# Changes to an antibody Fv modelled against YtcD

The target was the putative HTH-type transcriptional regulator YtcD from Streptomyces.

Target sequence (residues unprefixed): MAHRRHDPNVCGVTAAIAVIEGKWKTTLLWLLESGPHRPAELRRKAPGLTEKVLTQALREMEADGLVDRRVYDVLPLKTEYALTAFGRELAEALSPLSDWGHRRLDRLAGPEAAVRTAS

Starting Fv (heavy chain H: and light chain L:, each numbered sequentially): VH: QVQLVESGGGVVQPGRSLRLSCAASGFTFSYYAMHWVRQTPDRGLEWVAIITGELGVIFYADSVKGRFTISRDNYKNTLYLQMNSLRAEDTAVYFCARLRLYSYFNSNSGYWGQGTLVTVSS VL: DIQMTQSPSTLSASVGDRVTITCRASQSIYSRLAWYQQKPGKAPKLLIYKASNLQTGVPSRFSGSGSGTEFTLTISGLQPDDFVTYYCLQYIGSSTFGQGTKVEIK

Predicted starting complex, target first:
């Protein structure tokens, strides 16, 4: 068995962060949670997301086992992306981390008001 | 104190347009997703749209897709709803809100504006 | 949009009763369901998120259960302040409120 996939010296948190790194991957997980999307649909919901960035992010997420690419044999060619069961497990695992992050943002709302008055 | 203040409501004829505004204060506006929700006595609460903070990801309810546009100005701390092709069924009190939705929004549950009334009638 | 069917529309009960309100989704929403309470003239208040998680500051007589397409809010030992309106909200992607349940005395 290859030690790369189960390296006892790799922190599980570090391994998990590696698959969601970048500007858009957590947002793509969120968008796909509601169901399959064509790439054009993802871009319409995320106006700052370019085709190049989306294509690269989806390829990486597919390689990490988070999404499946579905190609339908129709004209014009229809391609959709959907979360895998493993991708959905990751989305669920991010929920407590997101809860912590929102509590941090709430603390910044208080300190931000103080920072504005201090400057 | 978190404050959300809606404005721009009024009486309009069907087919016309209105733009609602929501002035936000007391929190870092750009960090939070913002929502429009409307309410009538007979239909209760109806979610209308979301726009996320810095990335500006948008969802609409099916009933308003293609007619309404949600937007935000993070510099002015203001949320907008452009409502085109208004119909009688769009008559409601419109709230802006910082709601608890997906896992990003745990702390959003208690912050609603006072609402602004939109009446669409001939 | 995902349809949310909330039942009953109106529920009559007495102080101290245990009551149950149900929401059914037209497709799986996994655990992405919230319960809100709304008093007349007030903004809605979050009670339960992720189907079963009690929001901070909400009394323990409120509880939520379910996953997939069927969800339940239970209020054990109704108090005078609980005779108000309740809504479920699905939040997987876009959002949909249920039609609401008015809990009335008697």
């Amino acid at each position: 068995m290859a030690h790369r996939r189960h390296d006892p010296n790799v922190c599980g948190v570090t391994a998990a962060i590696a698959v969601i790194e970048g500007k858009w991957k957590t947002t793509l997980l969120w968008l796909l949670e509601s169901g399959p999307h064509r790439p054009a649909e993802l871009r319409r919901k995320a106006p700052g997301l370019t085709e190049k960035v989306l294509t690269q992010a989806l390829r990486e997420m597919e390689a990490d086992g988070l999404v499946d690419r579905r190609v339908y044999d129709v004209l014009p060619l229809k391609t959709e992306y959907a979360l895998t069961a493993f991708g959905r497990e990751l989305a669920e695992a991010l929920s407590p981390l997101s809860d912590w992050g929102h509590r941090r943002l709430d603390r910044l709302a208080g300190p931000e008001a103080a920072v504005r008055t201090a400057s | 104190q978190v404050q959300l203040v809606e404005s721009g409501g009024g009486v309009v004829q069907p087919g016309r347009s209105l733009r609602l505004s929501c002035a936000a204060s007391g929190f870092t506006f750009s960090y939070y997703a913002m929502h429009w929700v409307r309410q009538t006595p007979d239909r209760g609460l109806e979610w209308v749209a979301i726009i996320t903070g810095e990335l500006g990801v948008i969802f609409y309810a099916d009933s308003v897709k293609g007619r309404f546009t949600i937007s935000r100005d993070n510099y002015k701390n203001t949320l907008y709803l452009q409502m085109n092709s208004l119909r009688a069924e769009d008559t409601a009190v419109y709230f802006c809100a910082r709601l608890r939705l997906y896992s990003y929004f745990n702390s959003n549950s208690g912050y609603w504006g006072q609402g602004t009334l939109v009446t669409v009638s001939s | 949009d995902i349809q949310m069917t909330q039942s009953p529309s109106t529920l009559s009960a007495s102080v101290g009763d245990r009551v149950t309100i149900t929401c059914r989704a037209s497709q799986s929403i996994y655990s992405r369901l919230a319960w809100y309470q709304q008093k007349p003239g007030k903004a809605p208040k979050l009670l339960i998120y992720k189907a079963s998680n009690l929001q901070t500051g909400v009394p323990s007589r409120f509880s939520g259960s379910g996953s997939g397409t069927e969800f339940t809010l239970t209020i054990s030992g109704l108090q005078p302040d609980d005779f108000v309106t309740y809504y479920c909200l699905q939040y997987i992607g876009s959002s949909t409120f249920g039609q609401g349940t008015k809990v009335e005395i008697k």

All structures and binding effects came from computation rather than measurement.

## H:G26N and H:G56N

Carrying H:G26N and H:G56N, the modelled complex appeared about as stable as the starting one. Like the glycines they replaced, both asparagines only grazed the target, in CDR-H1 near A114 and in CDR-H2 near K45 and P47. The starting Fv remained the working design.

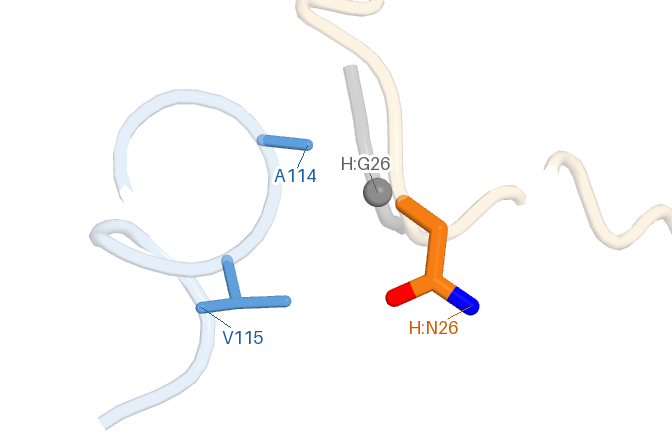
H:G26N with target A114 and V115, showing the old side chain gray, the new one orange and target residues blue. Dashes in these pictures mark polar contacts in a single prediction; some don't hold up in repeat predictions, and the text doesn't count them.

## H:T28E, H:Y32F and L:G93A

With H:T28E, H:Y32F and L:G93A, the binder was impaired in predicted binding. Lacking the tyrosine hydroxyl, H:F32 lost the hydrogen bonds to D106 and the L105 backbone, a plausible cause. The other changes lay at the interface margin, although neighbouring L:I92 also stopped packing against S34.

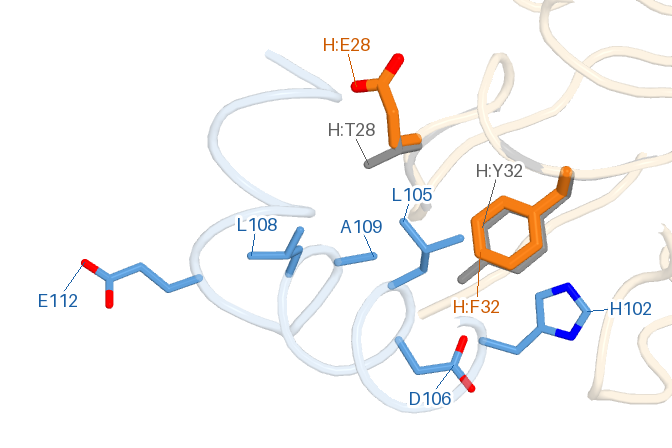
H:Y32F and H:T28E with target L105, D106, L108 and A109.

## L:S31K and L:K50L

Together, L:S31K and L:K50L were predicted to reduce affinity. Leucine could not maintain the hydrogen bond from L:K50 in CDR-L2 to S95, and the new L:K31 formed no compensating salt bridge with nearby E92.

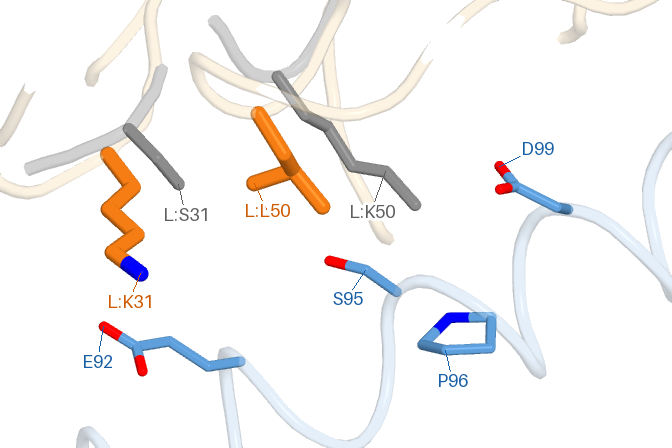
L:K50L and L:S31K with target E92 and S95.

## H:T52I, H:L55V and L:R32K

H:T52I, H:L55V and L:R32K were expected to leave the Fv binding far less tightly. Previously, H:T52 had rested against W30, H:L55 against K23 and W24, and L:R32 had formed salt bridges with E33 and E92. This design could not be placed reliably on the target, so the cause remained unresolved.

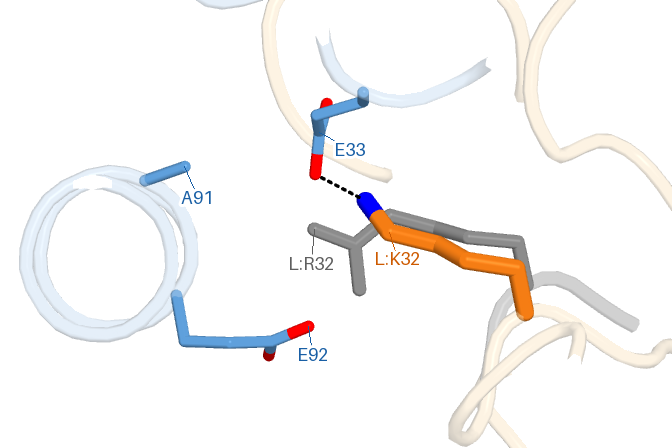
L:R32K with target E33, A91 and E92.

## H:I50V and L:G93R

With H:I50V and L:G93R, the computed complex appeared far less stable, and its arrangement was uncertain. Valine shortened a side chain that had contacted W30, while arginine added bulk where glycine had skimmed S34. Either lost packing or crowding might have contributed.

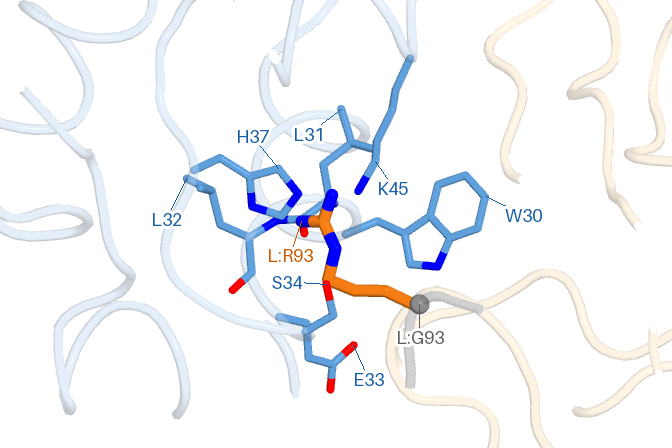
L:G93R laid onto the earlier design's pose, with target W30, E33 and S34.

## H:S103G, L:Y30R and L:S94A

Carrying H:S103G, L:Y30R and L:S94A, the binder improved in predicted binding and became the working design. In CDR-L1, L:R30 exchanged the tyrosine's hydrogen bond to R88 for a salt bridge with E33, perhaps outweighing repulsion from R88. In CDR-H3, H:G103 lay near W30 and E33, whereas serine had lain near S98, D99 and H102, suggesting a rearranged loop. L:A94 made no lasting contact, and no change could be credited alone.

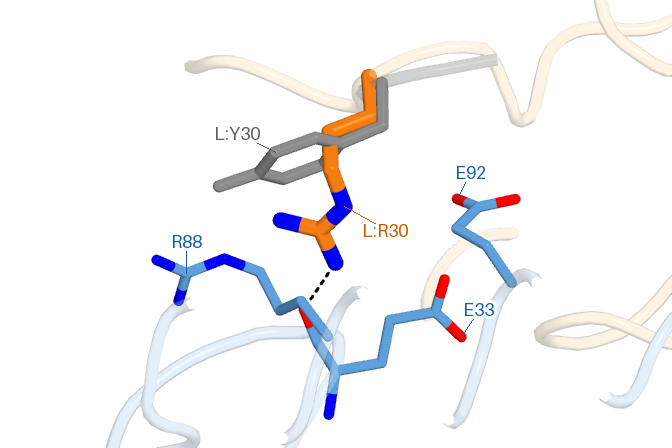
L:Y30R with target E33, R88 and E92.

## H:T28I, H:Y31H and H:V57N

Compared with the new working design, H:T28I, H:Y31H and H:V57N were predicted to reduce affinity sharply. H:T28 had been peripheral, but H:Y31 had packed against L105 and L108, and H:V57 against W30. More polar replacements may have suited these hydrophobic partners poorly, though no dependable structure emerged.

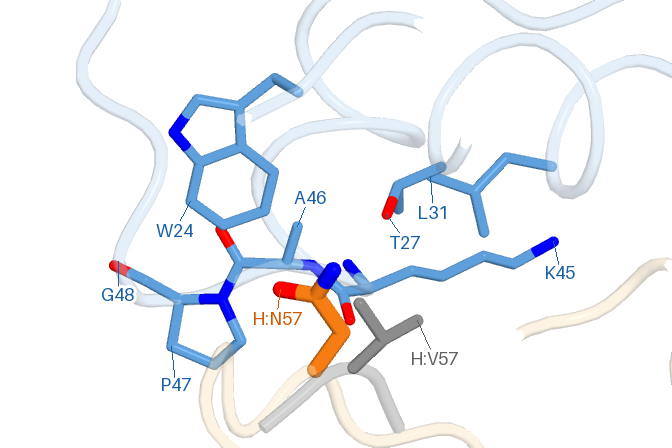
H:V57N laid onto the earlier design's pose, with target W24, L31 and A46.

## H:F59Y, H:G103K and H:Y104F

By prediction, H:F59Y, H:G103K and H:Y104F left the Fv binding less tightly. Both aromatic positions kept their packing, but hydrogen bonds from H:Y104 to the T26 backbone and from H:N106 to S95 disappeared. H:K103 pressed against T26 and W30, possibly disturbing a loop shape that glycine had allowed.

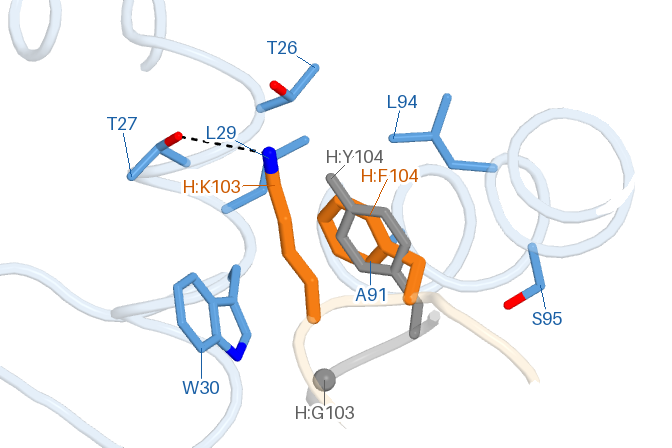
H:Y104F and H:G103K with target T26, W30 and S95.

## H:R100K and H:Y104D

Carrying H:R100K and H:Y104D, the modelled complex appeared less stable. Lysine preserved the salt bridge to D106 but not the packing against H102. The H:Y104 ring had nestled among L29, W30, A91, L94 and S95, whereas aspartate made no sustained contact, presumably being too short and charged for this largely hydrophobic patch.

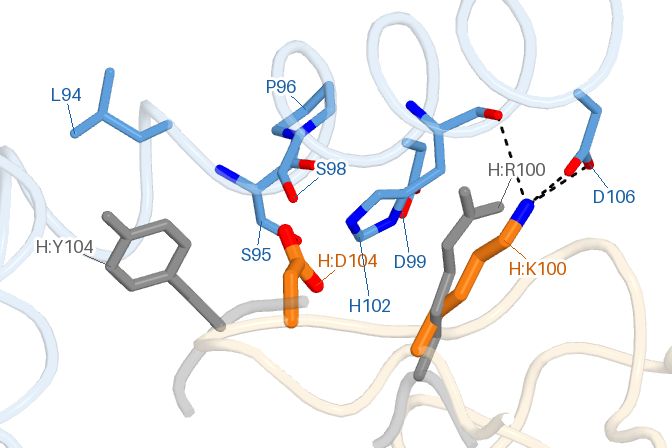
H:Y104D and H:R100K with target L94, S95, H102 and D106.

## H:G26T and H:Y104F

With H:G26T and H:Y104F, the binder improved in computed binding, and both changes were carried forward. H:F104 gave up the hydroxyl's bond to T26 but stayed in the hydrophobic patch, its backbone now hydrogen bonding to E33 as well as S95. Since H:T26 stayed clear of the target, phenylalanine seemed the likelier contributor, although it was not tested alone.

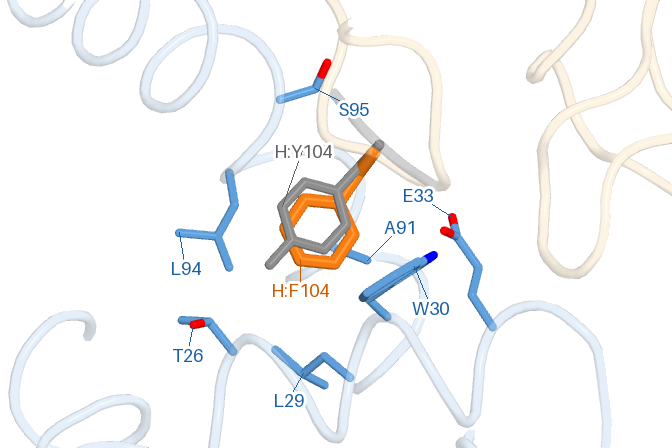
H:Y104F with target L29, W30, E33, A91, L94 and S95.

## H:Y32L, H:G103L and H:S107T

H:Y32L, H:G103L and H:S107T were predicted to reduce affinity greatly. H:L32 lost the tyrosine's hydrogen bond to D106, and H:T107 contacted D99 instead of H102. H:L103 met W30 while adjacent H:F104 lost its backbone bond to E33, again suggesting that bulk here distorted the loop.

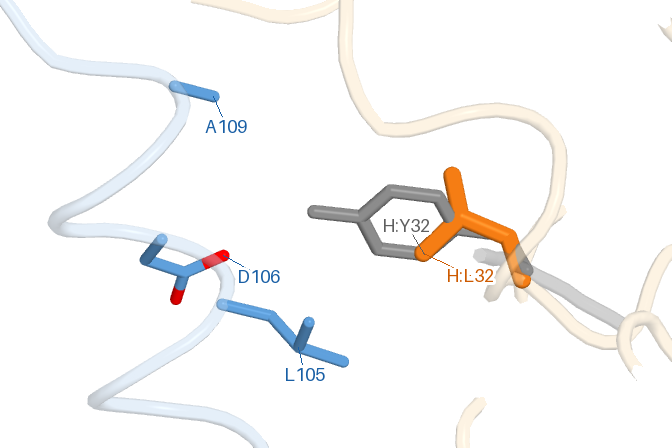
H:Y32L with target L105, D106 and A109.

## H:L101Y and H:Y102R

H:L101Y and H:Y102R were expected to leave the Fv binding much less tightly. H:Y101 gained contact with H102, but H:R102 lay against L105 rather than W30, and H:F104 lost its packing against L29. CDR-H3 had apparently shifted on its hydrophobic seat.

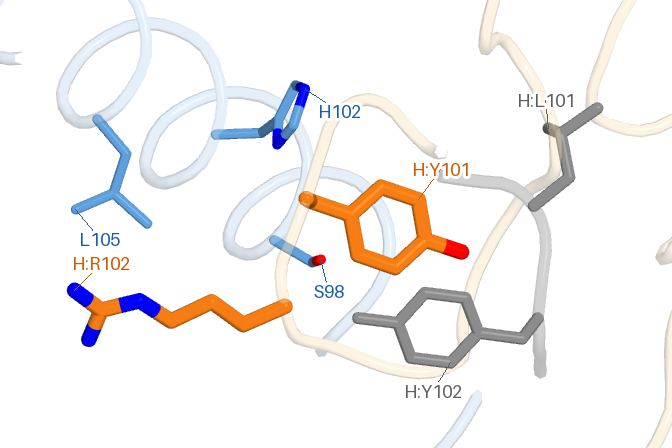
H:Y102R and H:L101Y with target S98, H102 and L105, the old binder laid onto the new pose.

## H:Y102R, H:F105Y and L:I92L

Carrying H:Y102R, H:F105Y and L:I92L, the predicted complex appeared about as stable as that of the working design, which was retained. Here H:R102 stayed against W30, so arginine did not inevitably displace the loop. H:Y105 added contact with S98, and L:L92 kept the packing against E33 and S34, while L:K50 traded its bond to S95 for a salt bridge with E92.

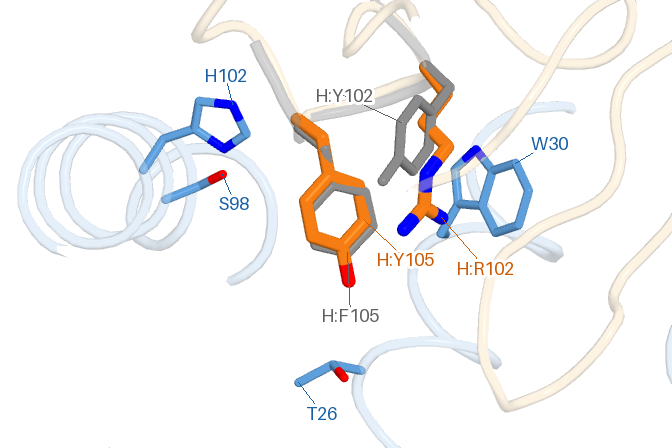
H:F105Y and H:Y102R with target W30, S98 and H102.

## H:Y102R and H:N106P

With H:Y102R and H:N106P, the binder was severely impaired in predicted binding. H:R102 still met W30, but the hydrogen bond from H:N106 to S95 vanished, as did contacts of H:F104 with E33 and H:F105 with W30. Because arginine had been tolerated in the preceding design, proline, which restricts the backbone and cannot donate a hydrogen bond, was the likelier cause.

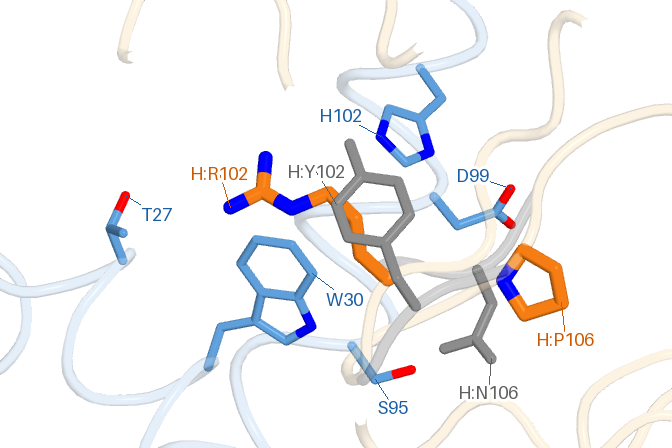
H:Y102R and H:N106P with target W30, S95 and D99.

## H:R100S, H:L101Y and H:F105Y

H:R100S, H:L101Y and H:F105Y were predicted to lower affinity. The short, neutral serine lost the arginine's salt bridge to D106 and its contacts with H102. This probably outweighed a new hydrogen bond from H:Y105 to T27, while H:Y101 did not engage the target.

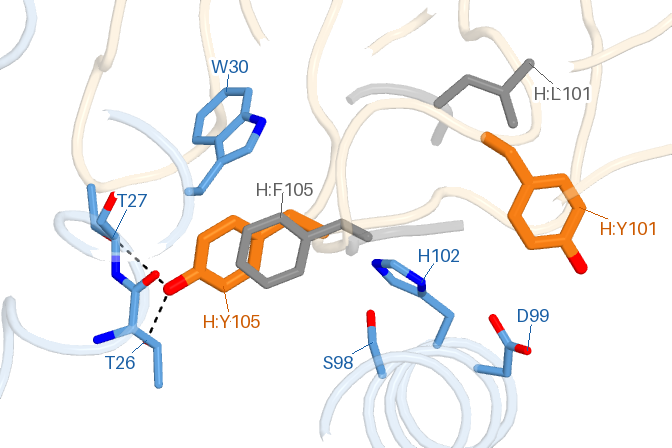
H:F105Y and H:L101Y with target T27, W30 and H102.

## H:I58L, H:F105Y and L:I92L

By prediction, H:I58L, H:F105Y and L:I92L left the Fv binding more tightly, and it became the working design. H:Y105 reached S98 and H102 in addition to W30. Both leucines preserved existing contacts, including the backbone bond from H:L58 to K45, while in CDR-H2 H:I50 gained packing against W30 and H:V57 against A46. H:F105Y and L:I92L had brought no gain alongside H:Y102R, so adding H:I58L or keeping H:Y102 may have mattered.

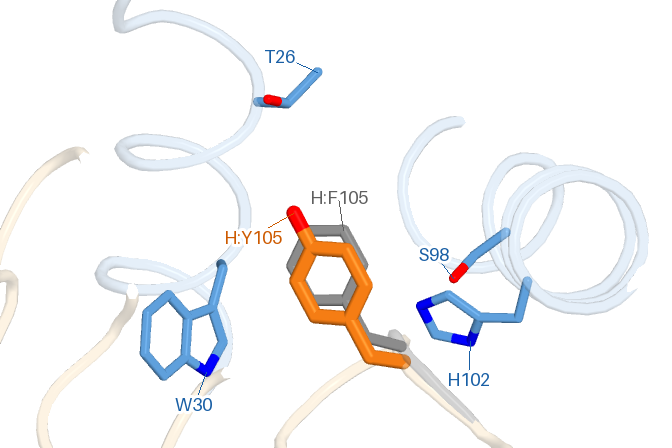
H:F105Y with target W30, S98 and H102.

## H:G103V, L:R30K and L:R32Q

Carrying H:G103V, L:R30K and L:R32Q, the modelled complex appeared far less stable. Both arginines had paired with E33 and E92, whereas lysine kept only E33 and neutral glutamine neither. H:V103 contacted E33, while H:F104 lost its backbone bonds to E33 and S95. Weaker charge pairing and a crowded loop were both plausible causes.

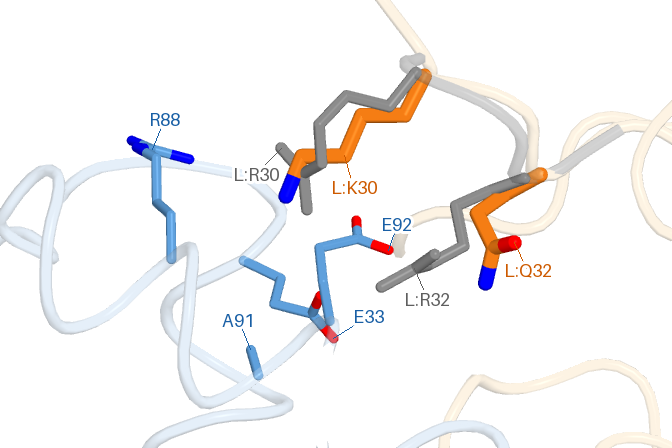
L:R30K and L:R32Q with target E33, R88 and E92.

## What the predictions favoured

The best design combined H:G26T, H:I58L, H:S103G, H:Y104F, H:F105Y, L:Y30R, L:I92L and L:S94A, and its predicted binding far exceeded that of the starting Fv.

Final sequence: VH: QVQLVESGGGVVQPGRSLRLSCAASTFTFSYYAMHWVRQTPDRGLEWVAIITGELGVLFYADSVKGRFTISRDNYKNTLYLQMNSLRAEDTAVYFCARLRLYGFYNSNSGYWGQGTLVTVSS VL: DIQMTQSPSTLSASVGDRVTITCRASQSIRSRLAWYQQKPGKAPKLLIYKASNLQTGVPSRFSGSGSGTEFTLTISGLQPDDFVTYYCLQYLGASTFGQGTKVEIK

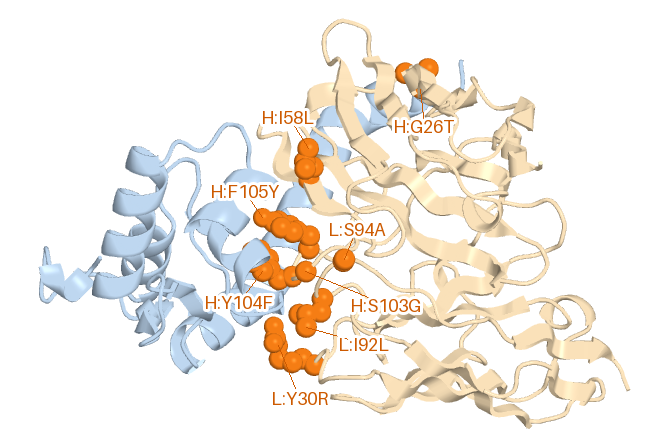
The final complex, with the target pale blue, the binder pale orange and side chains differing from the start as orange spheres.

The predictions favoured a largely hydrophobic surround for W30, built from H:I50, H:T52, H:V57, H:F59, H:Y102 and H:Y105, with an aromatic ring, H:F104, reaching L29, A91 and L94. Around this core, they favoured arginines at L:30 and L:32 facing E33 and E92, arginine at H:100 facing D106, and hydrogen bond donors at H:106 and L:50 for S95.

They disfavoured designs with bulk in place of H:G103, aspartate at H:104, proline at H:106, loss of the H:Y32 hydroxyl, or shorter replacements for those arginines. Because changes were always made in groups, each preference remained an inference about what suits YtcD.